Shaping a two-helix minibinder against FlgN

The starting design is a 63-residue minibinder whose two helices lie against a helical surface of the flagellar protein FlgN from Aliidongia. Every structure and binding outcome here is computed, not measured.

The target sequence: MYDPMVDALAAPDTPPSTGSLISALIRVTDRLSQVVAEETDALKVPRFADVQRLGPEKSKLAANYDTMARALGQRPQHEIKADPEVALRLADAVRRLDGAARANAEALRVQMAANRQILDLIAKTAATAAKPNFSYGGQRLGHGIRAQYAAPPVAINRVF

The starting binder: MSKKEKILELIEQWIDYFSSLLESFKESAELSGGSKEEEEEFEKFESEFKENAEKFFEILLSD

A model of the two together, with the target as the first chain:
Amino acid sequence: MYDPMVDALAAPDTPPSTGSLISALIRVTDRLSQVVAEETDALKVPRFADVQRLGPEKSKLAANYDTMARALGQRPQHEIKADPEVALRLADAVRRLDGAARANAEALRVQMAANRQILDLIAKTAATAAKPNFSYGGQRLGHGIRAQYAAPPVAINRVF
Amino acid sequence: MSKKEKILELIEQWIDYFSSLLESFKESAELSGGSKEEEEEFEKFESEFKENAEKFFEILLSD
Repeated sequence: MYDPMVDALAAPDTPPSTGSLISALIRVTDRLSQVVAEETDALKVPRFADVQRLGPEKSKLAANYDTMARALGQRPQHEIKADPEVALRLADAVRRLDGAARANAEALRVQMAANRQILDLIAKTAATAAKPNFSYGGQRLGHGIRAQYAAPPVAINRVF
Repeated sequence: MSKKEKILELIEQWIDYFSSLLESFKESAELSGGSKEEEEEFEKFESEFKENAEKFFEILLSD
């Protein structure tokens, strides 16, 4: 898979410099902010096809962001702060992502509440239409559930 | 396609969509620091979703 930011980190014959890591993280953070903002707009219209299209892209960028942020958290502070202008650009990008993510979570909260009500109604309707015939199967209907259920370490937030 | 098959397809689409909303919410909450309240909110939505999906599956697989 070709991705210039992923490729910058995907071939670690030598570890990338801290400066290269910060530059890549700024680009991934900005792209992630764009995708998150697009998803928020799609949720508010709503445009369901766009929400479904953006989800996988968001997930991929979020994973790249997390990997790079964790790698940056392992670098000495003097390397991170060696170029204060670049460090400030990263901090600004992370703040923009934080704001975009909070707005996105609120839009998702609204959609989940609305869709929960629809699912509850359908379940009640199905229960009145179906004859009980207990047969156990299909407990695992989880699609797209990530291996991470707990919040990741917030090291990147503490760096800034 | 029969009426029952159309209803099952719609239910599956809603389950898939809600599952994607849950995943997306967890991701955004984590990106913004993952407060304790948001973790509890996610767990509540997830638990309710799994319970409803399980009820759908059991009811629809019975006669």

The binder's first helix makes most of the contacts, running from the target's Ile122 past Met112 to Leu32. Its second helix adds hydrophobic contacts and salt bridges to the target's Arg109 and Arg116. Below, three-letter names denote target residues unless marked as the binder's, and mutations are always in the binder. Each candidate is built on the best design so far and compared with it.

The first candidate changes tyrosine 17 to phenylalanine, lysine 26 to isoleucine, glutamate 41 to proline and serine 62 to alanine. The tyrosine rests against Phe48, Val51, Gln52 and Asn115, and the glutamate pairs with Arg109. Tighter or looser binding? Much looser, by prediction. The phenylalanine keeps only Phe48 and Gln52, and salt bridges to Arg109 and Arg116 go. Proline is a plausible culprit, since it removes a charge and tends to disrupt helices.

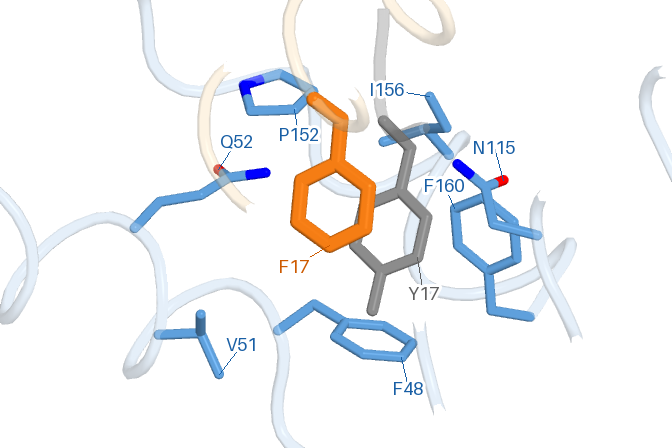
Tyrosine 17 to phenylalanine near Phe48, Val51 and Gln52, with the old side chain gray, the new one orange and target residues blue. In every panel, a dashed line is a polar contact in that particular model; some don't hold up in repeat predictions, and the text doesn't count them.

What do tryptophan 14 to tyrosine and serine 32 to lysine do to the interaction? The tryptophan lies on Asn115, Ile118 and Leu119, while the serine has a backbone hydrogen bond with Arg102. The predicted interaction loosens. Tyrosine keeps the same neighbors and hydrogen-bonds to Asn115, but lysine loses the bond with Arg102 and brings positive charge beside it, a likely source of repulsion.

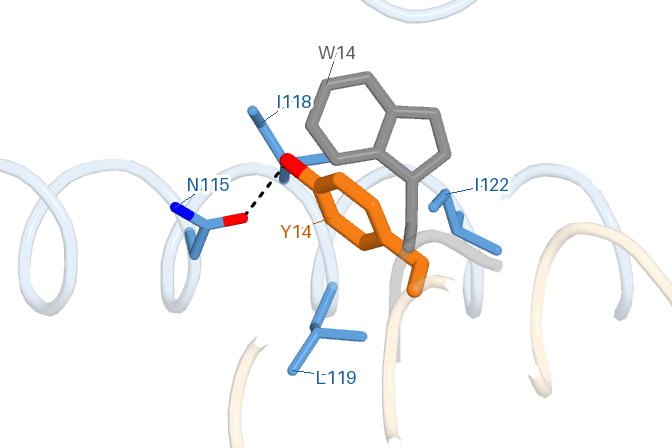
Tryptophan 14 to tyrosine beside Asn115, Ile118 and Leu119.

Next come aspartate 16 to serine, serine 28 to asparagine, glutamate 30 to arginine and glutamate 48 to arginine. Serine 28 hydrogen-bonds to Lys58 and Asn104, and glutamate 48 pairs with Arg116. Keep or toss? Toss, as predicted binding is far worse. No reliable placement emerges, so there are no new contacts to read. Crowding at position 28 or repulsion from Arg116 could be responsible.

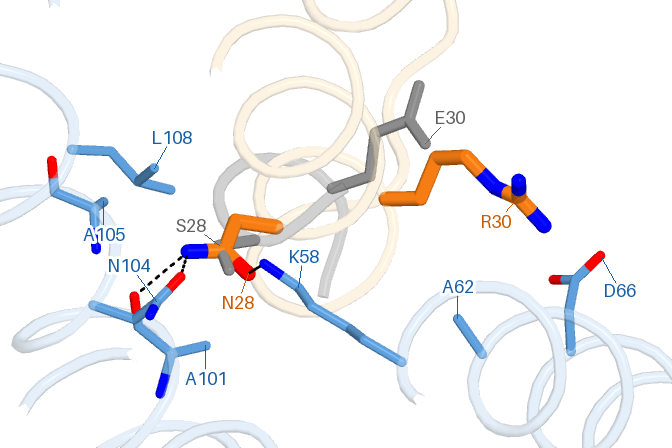
Serine 28 to asparagine and glutamate 30 to arginine, with Lys58, Asp66 and Asn104.

Should we expect isoleucine 7 to leucine and asparagine 52 to methionine to leave binding intact, or change it? The isoleucine has no lasting contact, and the asparagine only grazes Leu119 and Asp120. Predicted binding stays about the same. Leucine reaches Thr125 and Ala126, and methionine meets Arg116 and Leu119, but the added contact apparently buys little. Neither is kept.

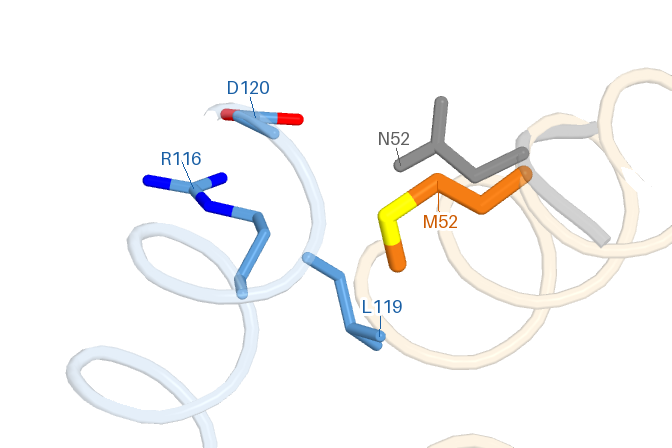
Asparagine 52 to methionine near Arg116, Leu119 and Asp120, with the old binder overlaid on the new pose.

Is a candidate with leucine 21 to asparagine and glutamate 48 to glutamine the better binder? The leucine nestles among Leu108, Gln111 and Met112, and the glutamate pairs with Arg116. No, it is predicted to be worse. Asparagine loses Gln111 and puts a polar group on a greasy patch, while glutamine lets go of Arg116. Either could hurt.

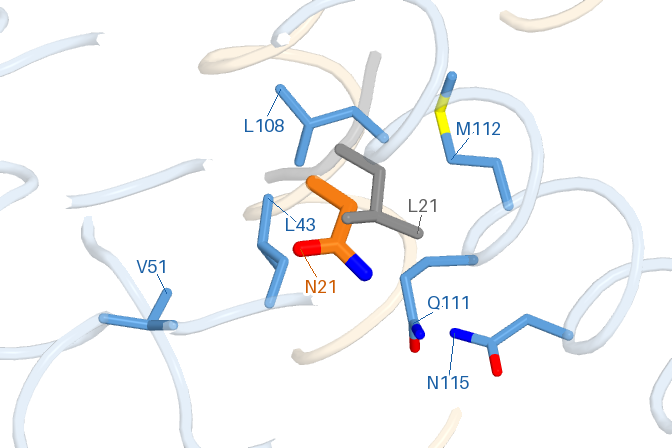
Leucine 21 to asparagine among Leu108, Gln111 and Met112.

Now take phenylalanine 18 to alanine, leucine 31 to methionine, glutamate 48 to aspartate and glutamate 54 to glutamine. The phenylalanine covers Met112, Asn115, Arg116 and Leu119, the leucine meets Leu32, Tyr65 and Leu97, and glutamate 48 holds Arg116. Tighter or looser? The prediction is far looser. Aspartate preserves the salt bridge, but alanine merely brushes Asn115 and methionine loses Tyr65. Those unfilled spaces may explain the drop.

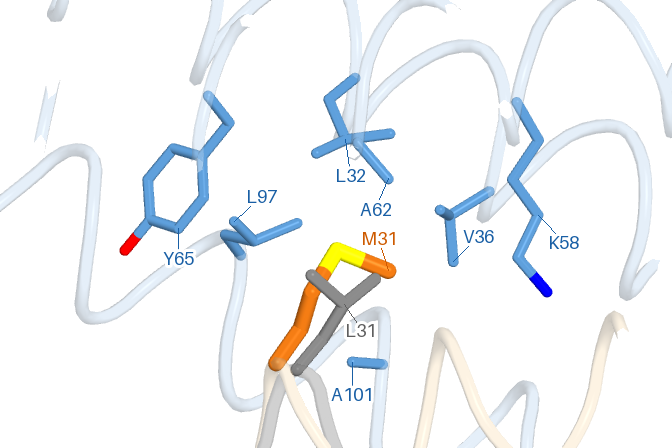
Leucine 31 to methionine near Leu32, Tyr65 and Leu97.

What happens with glutamate 27 to glutamine, glutamate 46 to leucine, glutamate 48 to phenylalanine and leucine 61 to glutamate? Of these, only positions 27 and 48 engage the target, at Ser59 and Arg116 respectively. The modelled interaction weakens. Glutamine keeps the hydrogen bond to Ser59, but phenylalanine finds no partner, and the binder's Glu41 parts from Arg109. The lost salt bridges are the likeliest cost.

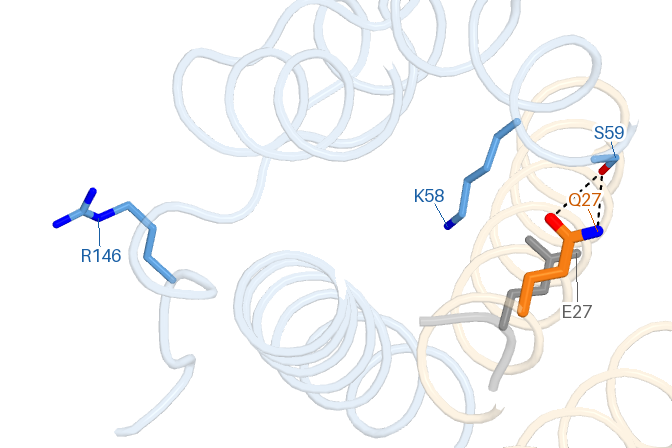
Glutamate 27 to glutamine beside Lys58 and Ser59.

Keep or toss lysine 26 to valine, glutamate 30 to tyrosine, phenylalanine 45 to valine and isoleucine 59 to valine? The phenylalanine lies on Met112, Ala113 and Arg116, and the isoleucine on Ala126 and Ala127. Toss, for computed binding falls sharply. Tyrosine gains Asp66 and Tyr149, but valine 45 hardly reaches the target and valine 59 keeps only Ala126. Shrinking these hydrophobic side chains probably outweighs the gains.

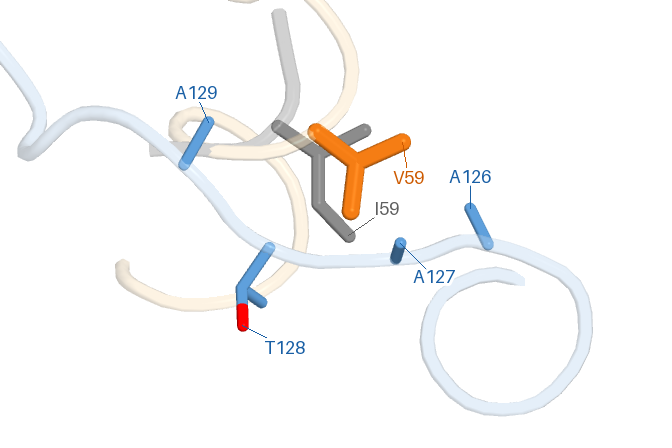
Isoleucine 59 to valine near Ala126 and Ala127, with the old binder overlaid on the new pose.

Another candidate combines aspartate 16 to asparagine, glutamate 23 to glutamine, phenylalanine 25 to tyrosine and alanine 53 to glutamate. Only the phenylalanine is well engaged, against Ala105, Leu108, Arg109 and Met112. Is binding intact or changed? Intact, the prediction says. Tyrosine keeps those neighbors, suggesting room for its hydroxyl, and the binder's Glu38 loses its bridge to Arg109 at no evident cost. The starting design remains the best so far.

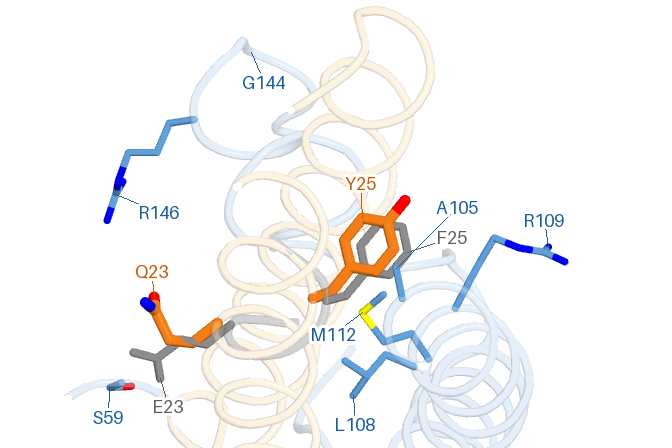
Phenylalanine 25 to tyrosine and glutamate 23 to glutamine, with Ser59, Leu108, Arg109 and Met112.

Do phenylalanine 18 to isoleucine, glutamate 27 to tryptophan, phenylalanine 57 to methionine and isoleucine 59 to leucine make a better binder? Position 18 spans Met112 to Leu119, position 27 bonds to Ser59, and position 59 touches Ala126 and Ala127. No, a much worse one is predicted. Tryptophan adds Ala62 and Ala63, but isoleucine 18 retains only Asn115 and leucine 59 disengages. As with alanine, position 18 has lost Met112, which may matter.

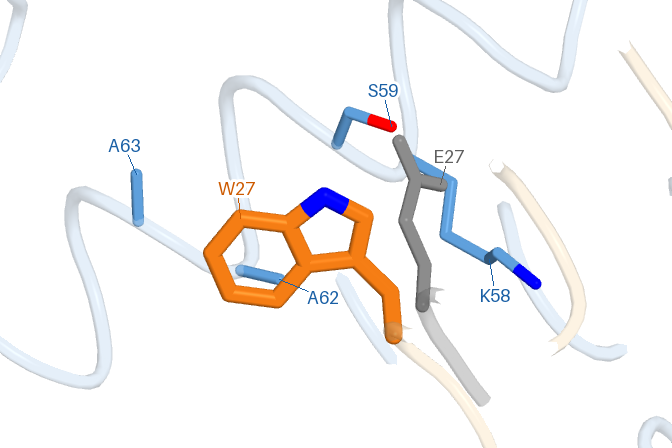
Glutamate 27 to tryptophan near Ser59, Ala62 and Ala63, with the old binder overlaid on the new pose.

Tighter or looser after glutamate 27 to lysine, glutamate 48 to alanine, alanine 53 to arginine and aspartate 63 to asparagine? The glutamates hold Ser59 and Arg116, and the aspartate skims Lys131. Looser, as modelled. Lysine gives up the Ser59 hydrogen bond, and alanine touches Arg116 without pairing with it. Making the binder more positive probably suits this lysine- and arginine-rich surface poorly.

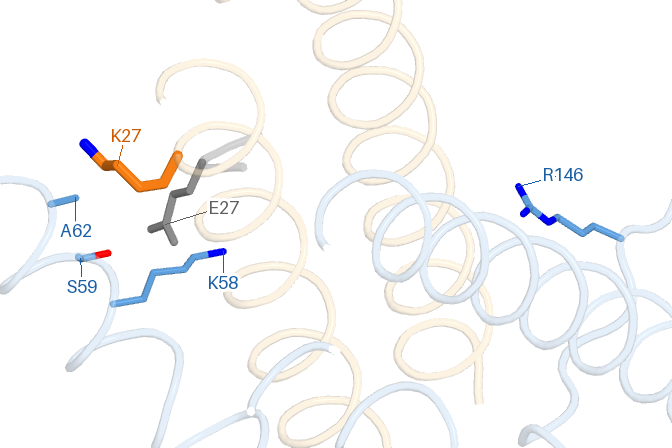
Glutamate 27 to lysine near Lys58 and Ser59.

What do tyrosine 17 to glutamate and isoleucine 59 to threonine do? The tyrosine contacts Phe48, Val51, Gln52 and Asn115, and the isoleucine Ala126 and Ala127. Nothing notable happens to predicted binding, and neither is kept. Glutamate retains only Phe48 and threonine loses contact, but as the binder resettles, its Asp16 bonds to Gln52 and its Leu21 reaches Phe48. Both original side chains seem dispensable, so position 59 is a doubtful cause of the earlier losses.

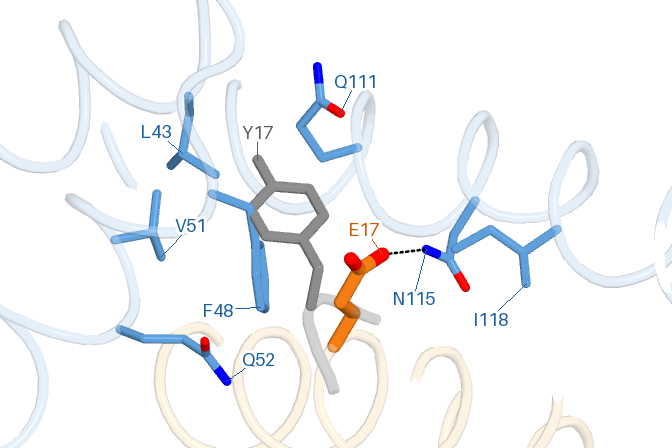
Tyrosine 17 to glutamate near Phe48, Val51 and Gln52.

Keep or toss tyrosine 17 to isoleucine and phenylalanine 18 to glutamine? The old rings cover the Phe48 patch and the stretch from Met112 to Leu119, respectively. Keep, since predicted binding improves, making this the best design so far. Glutamine stays against Met112 and hydrogen-bonds to its backbone and to Asn115, which the alanine and isoleucine side chains could not do. Isoleucine 17 touches Phe48, now joined by the binder's Trp14 and Leu21, while its Ser20 bonds to Gln52. New hydrogen bonds and a closer fit may both contribute.

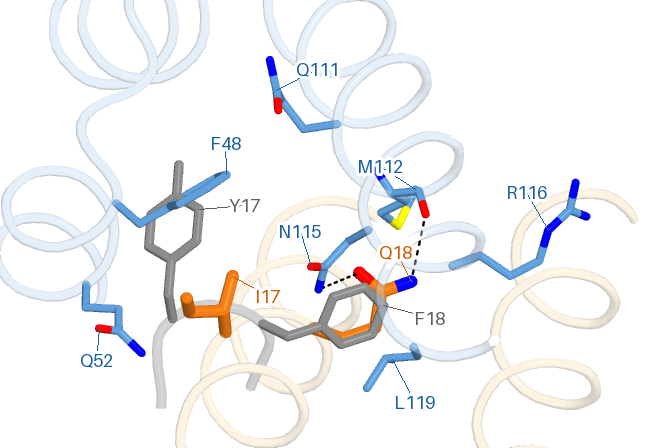
Phenylalanine 18 to glutamine and tyrosine 17 to isoleucine, with Phe48, Met112 and Asn115.

On this new background, should leucine 21 to methionine and glutamate 48 to tyrosine leave binding intact? The leucine touches Phe48, Leu108, Gln111 and Met112, and the glutamate pairs with Arg116. Predicted binding changes greatly, for the worse. Methionine keeps its neighbors, and tyrosine hydrogen-bonds to Asp120 and the Arg116 backbone. But the salt bridge is gone and the binder's Gln18 leaves Met112, probably a poor trade.

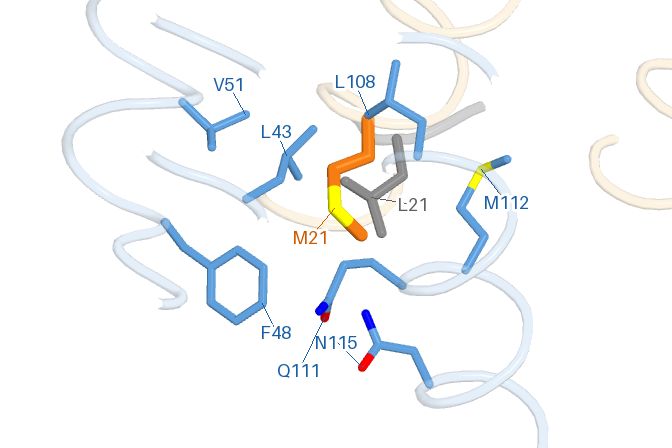
Leucine 21 to methionine among Phe48, Leu108, Gln111 and Met112.

Is the binder better with aspartate 16 to asparagine and glutamate 48 to tyrosine? The aspartate now hydrogen-bonds to Gln52, and the glutamate holds Arg116. No, it is predicted to be far worse. Asparagine only grazes Gln52, tyrosine again replaces the salt bridge with a backbone bond, and the binder's Gln18 loses its bond to Met112. Tyrosine 48, shared with the previous candidate, is the stronger suspect.

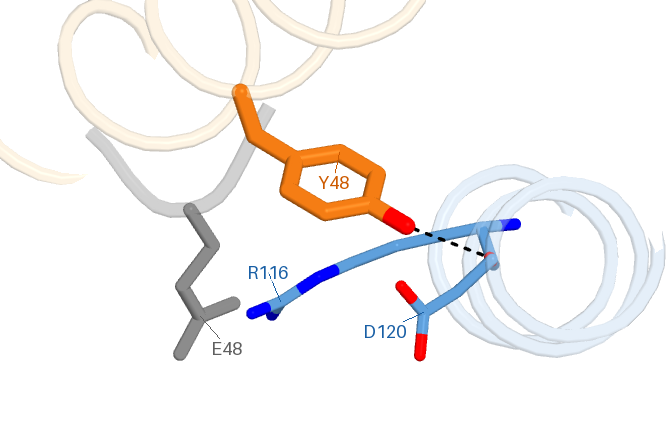
Glutamate 48 to tyrosine beside Arg116 and Asp120.

Consider lysine 4 to glutamate, glutamate 12 to aspartate, serine 24 to threonine and glutamate 48 to proline. The lysine touches Asn133 and Phe134, the serine hydrogen-bonds to Glu39 and Lys58, and glutamate 48 pairs with Arg116. Tighter or looser? Markedly looser, in the model. Threonine preserves the serine's bonds, but position 4 disengages, and proline removes the salt bridge and probably strains the second helix.

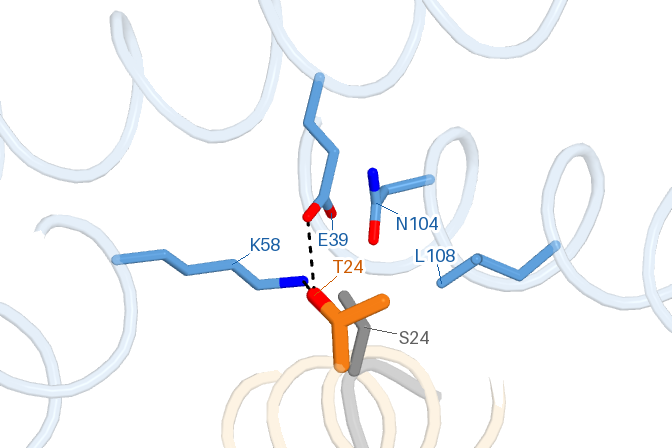
Serine 24 to threonine beside Glu39, Lys58 and Leu108.

What about serine 2 to threonine, isoleucine 11 to glycine, tryptophan 14 to tyrosine and aspartate 16 to asparagine? The isoleucine rests on Ile122, the tryptophan on Phe48, Asn115, Ile118, Leu119 and Ile122, and the aspartate bonds to Gln52. The predicted interaction tightens, and all four carry forward. Tyrosine keeps those neighbors except Phe48, while glycine and asparagine make only glancing contact. The binder's Lys4, Ile7 and Ile59 gain Ala130, Thr125 and Ala123, respectively. Less bulk may let this end settle closer, though no single mutation can take credit. The result also points to lysine 32 as the problem when tyrosine 14 first appeared.

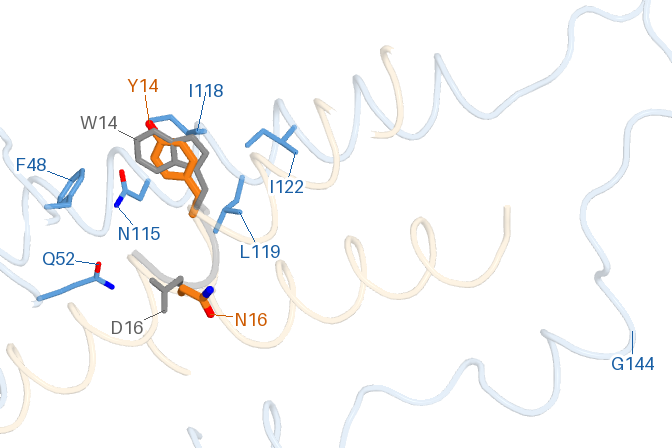
Tryptophan 14 to tyrosine and aspartate 16 to asparagine, with Gln52, Asn115, Leu119 and Ile122.

Keep or toss isoleucine 17 to tyrosine, glutamine 18 to phenylalanine, phenylalanine 25 to tyrosine and phenylalanine 45 to glutamine? The isoleucine touches Phe48, the glutamine bonds to Met112 and Asn115, and both phenylalanines lie on Arg109 and Met112. Toss, as predicted binding drops steeply. The restored rings make broad contact, but position 18's hydrogen bonds vanish and the binder's Tyr14 loses Asn115 and Leu119. Glutamine 45 bonds to Arg116, yet it and tyrosine 25 both leave Arg109. Undoing the earlier gain and removing a ring beside Met112 may both hurt.

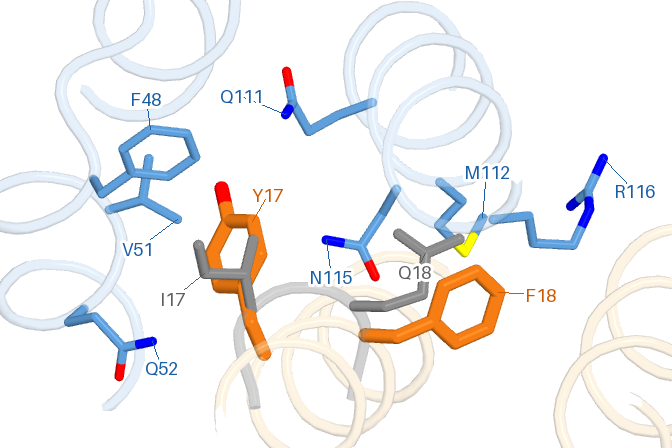
Isoleucine 17 to tyrosine and glutamine 18 to phenylalanine, with Phe48, Gln52, Met112 and Asn115.

The best design overall carries Thr2, Gly11, Tyr14, Asn16, Ile17 and Gln18 in the binder. It is predicted to bind far better than the start, with a confidently modelled interface.

Its sequence: MTKKEKILELGEQYINIQSSLLESFKESAELSGGSKEEEEEFEKFESEFKENAEKFFEILLSD

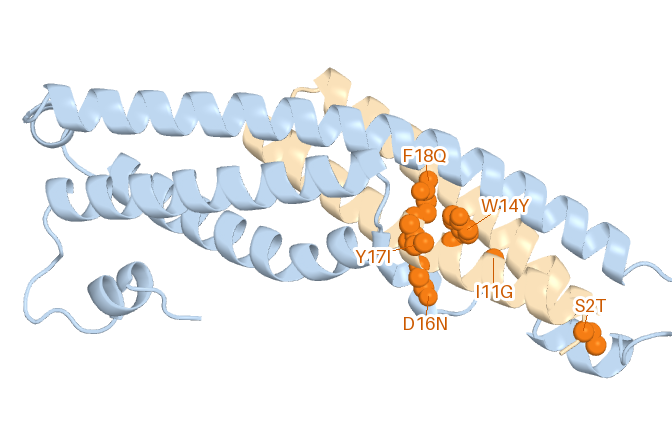
The final complex, with the target pale blue, the binder pale orange and side chains that differ from the start as orange spheres.

So what does FlgN want? The predictions favor hydrophobic binder residues around Leu108 and Met112, with leucines at 21 and 22 and aromatic rings at 25 and 45, plus leucine 31 against Leu32, Tyr65 and Leu97. They favor tyrosine 14 along Ile118 and Leu119, and compact isoleucine 17 at Phe48 alongside glutamine 18, which hydrogen-bonds to Met112 and Asn115. Small polar side chains at 20, 24 and 28 bond to Gln52, Glu39, Lys58 and Asn104, while glutamates at 41 and 48 meet Arg109 and Arg116.

Every candidate that replaces glutamate 48 fares worse in prediction, though none changes it alone. With the same caution about combined mutations, the predictions argue against prolines in the second helix, positive charge near the target's arginines and Lys58, and side chains at 18 or 45 that fall short of Met112.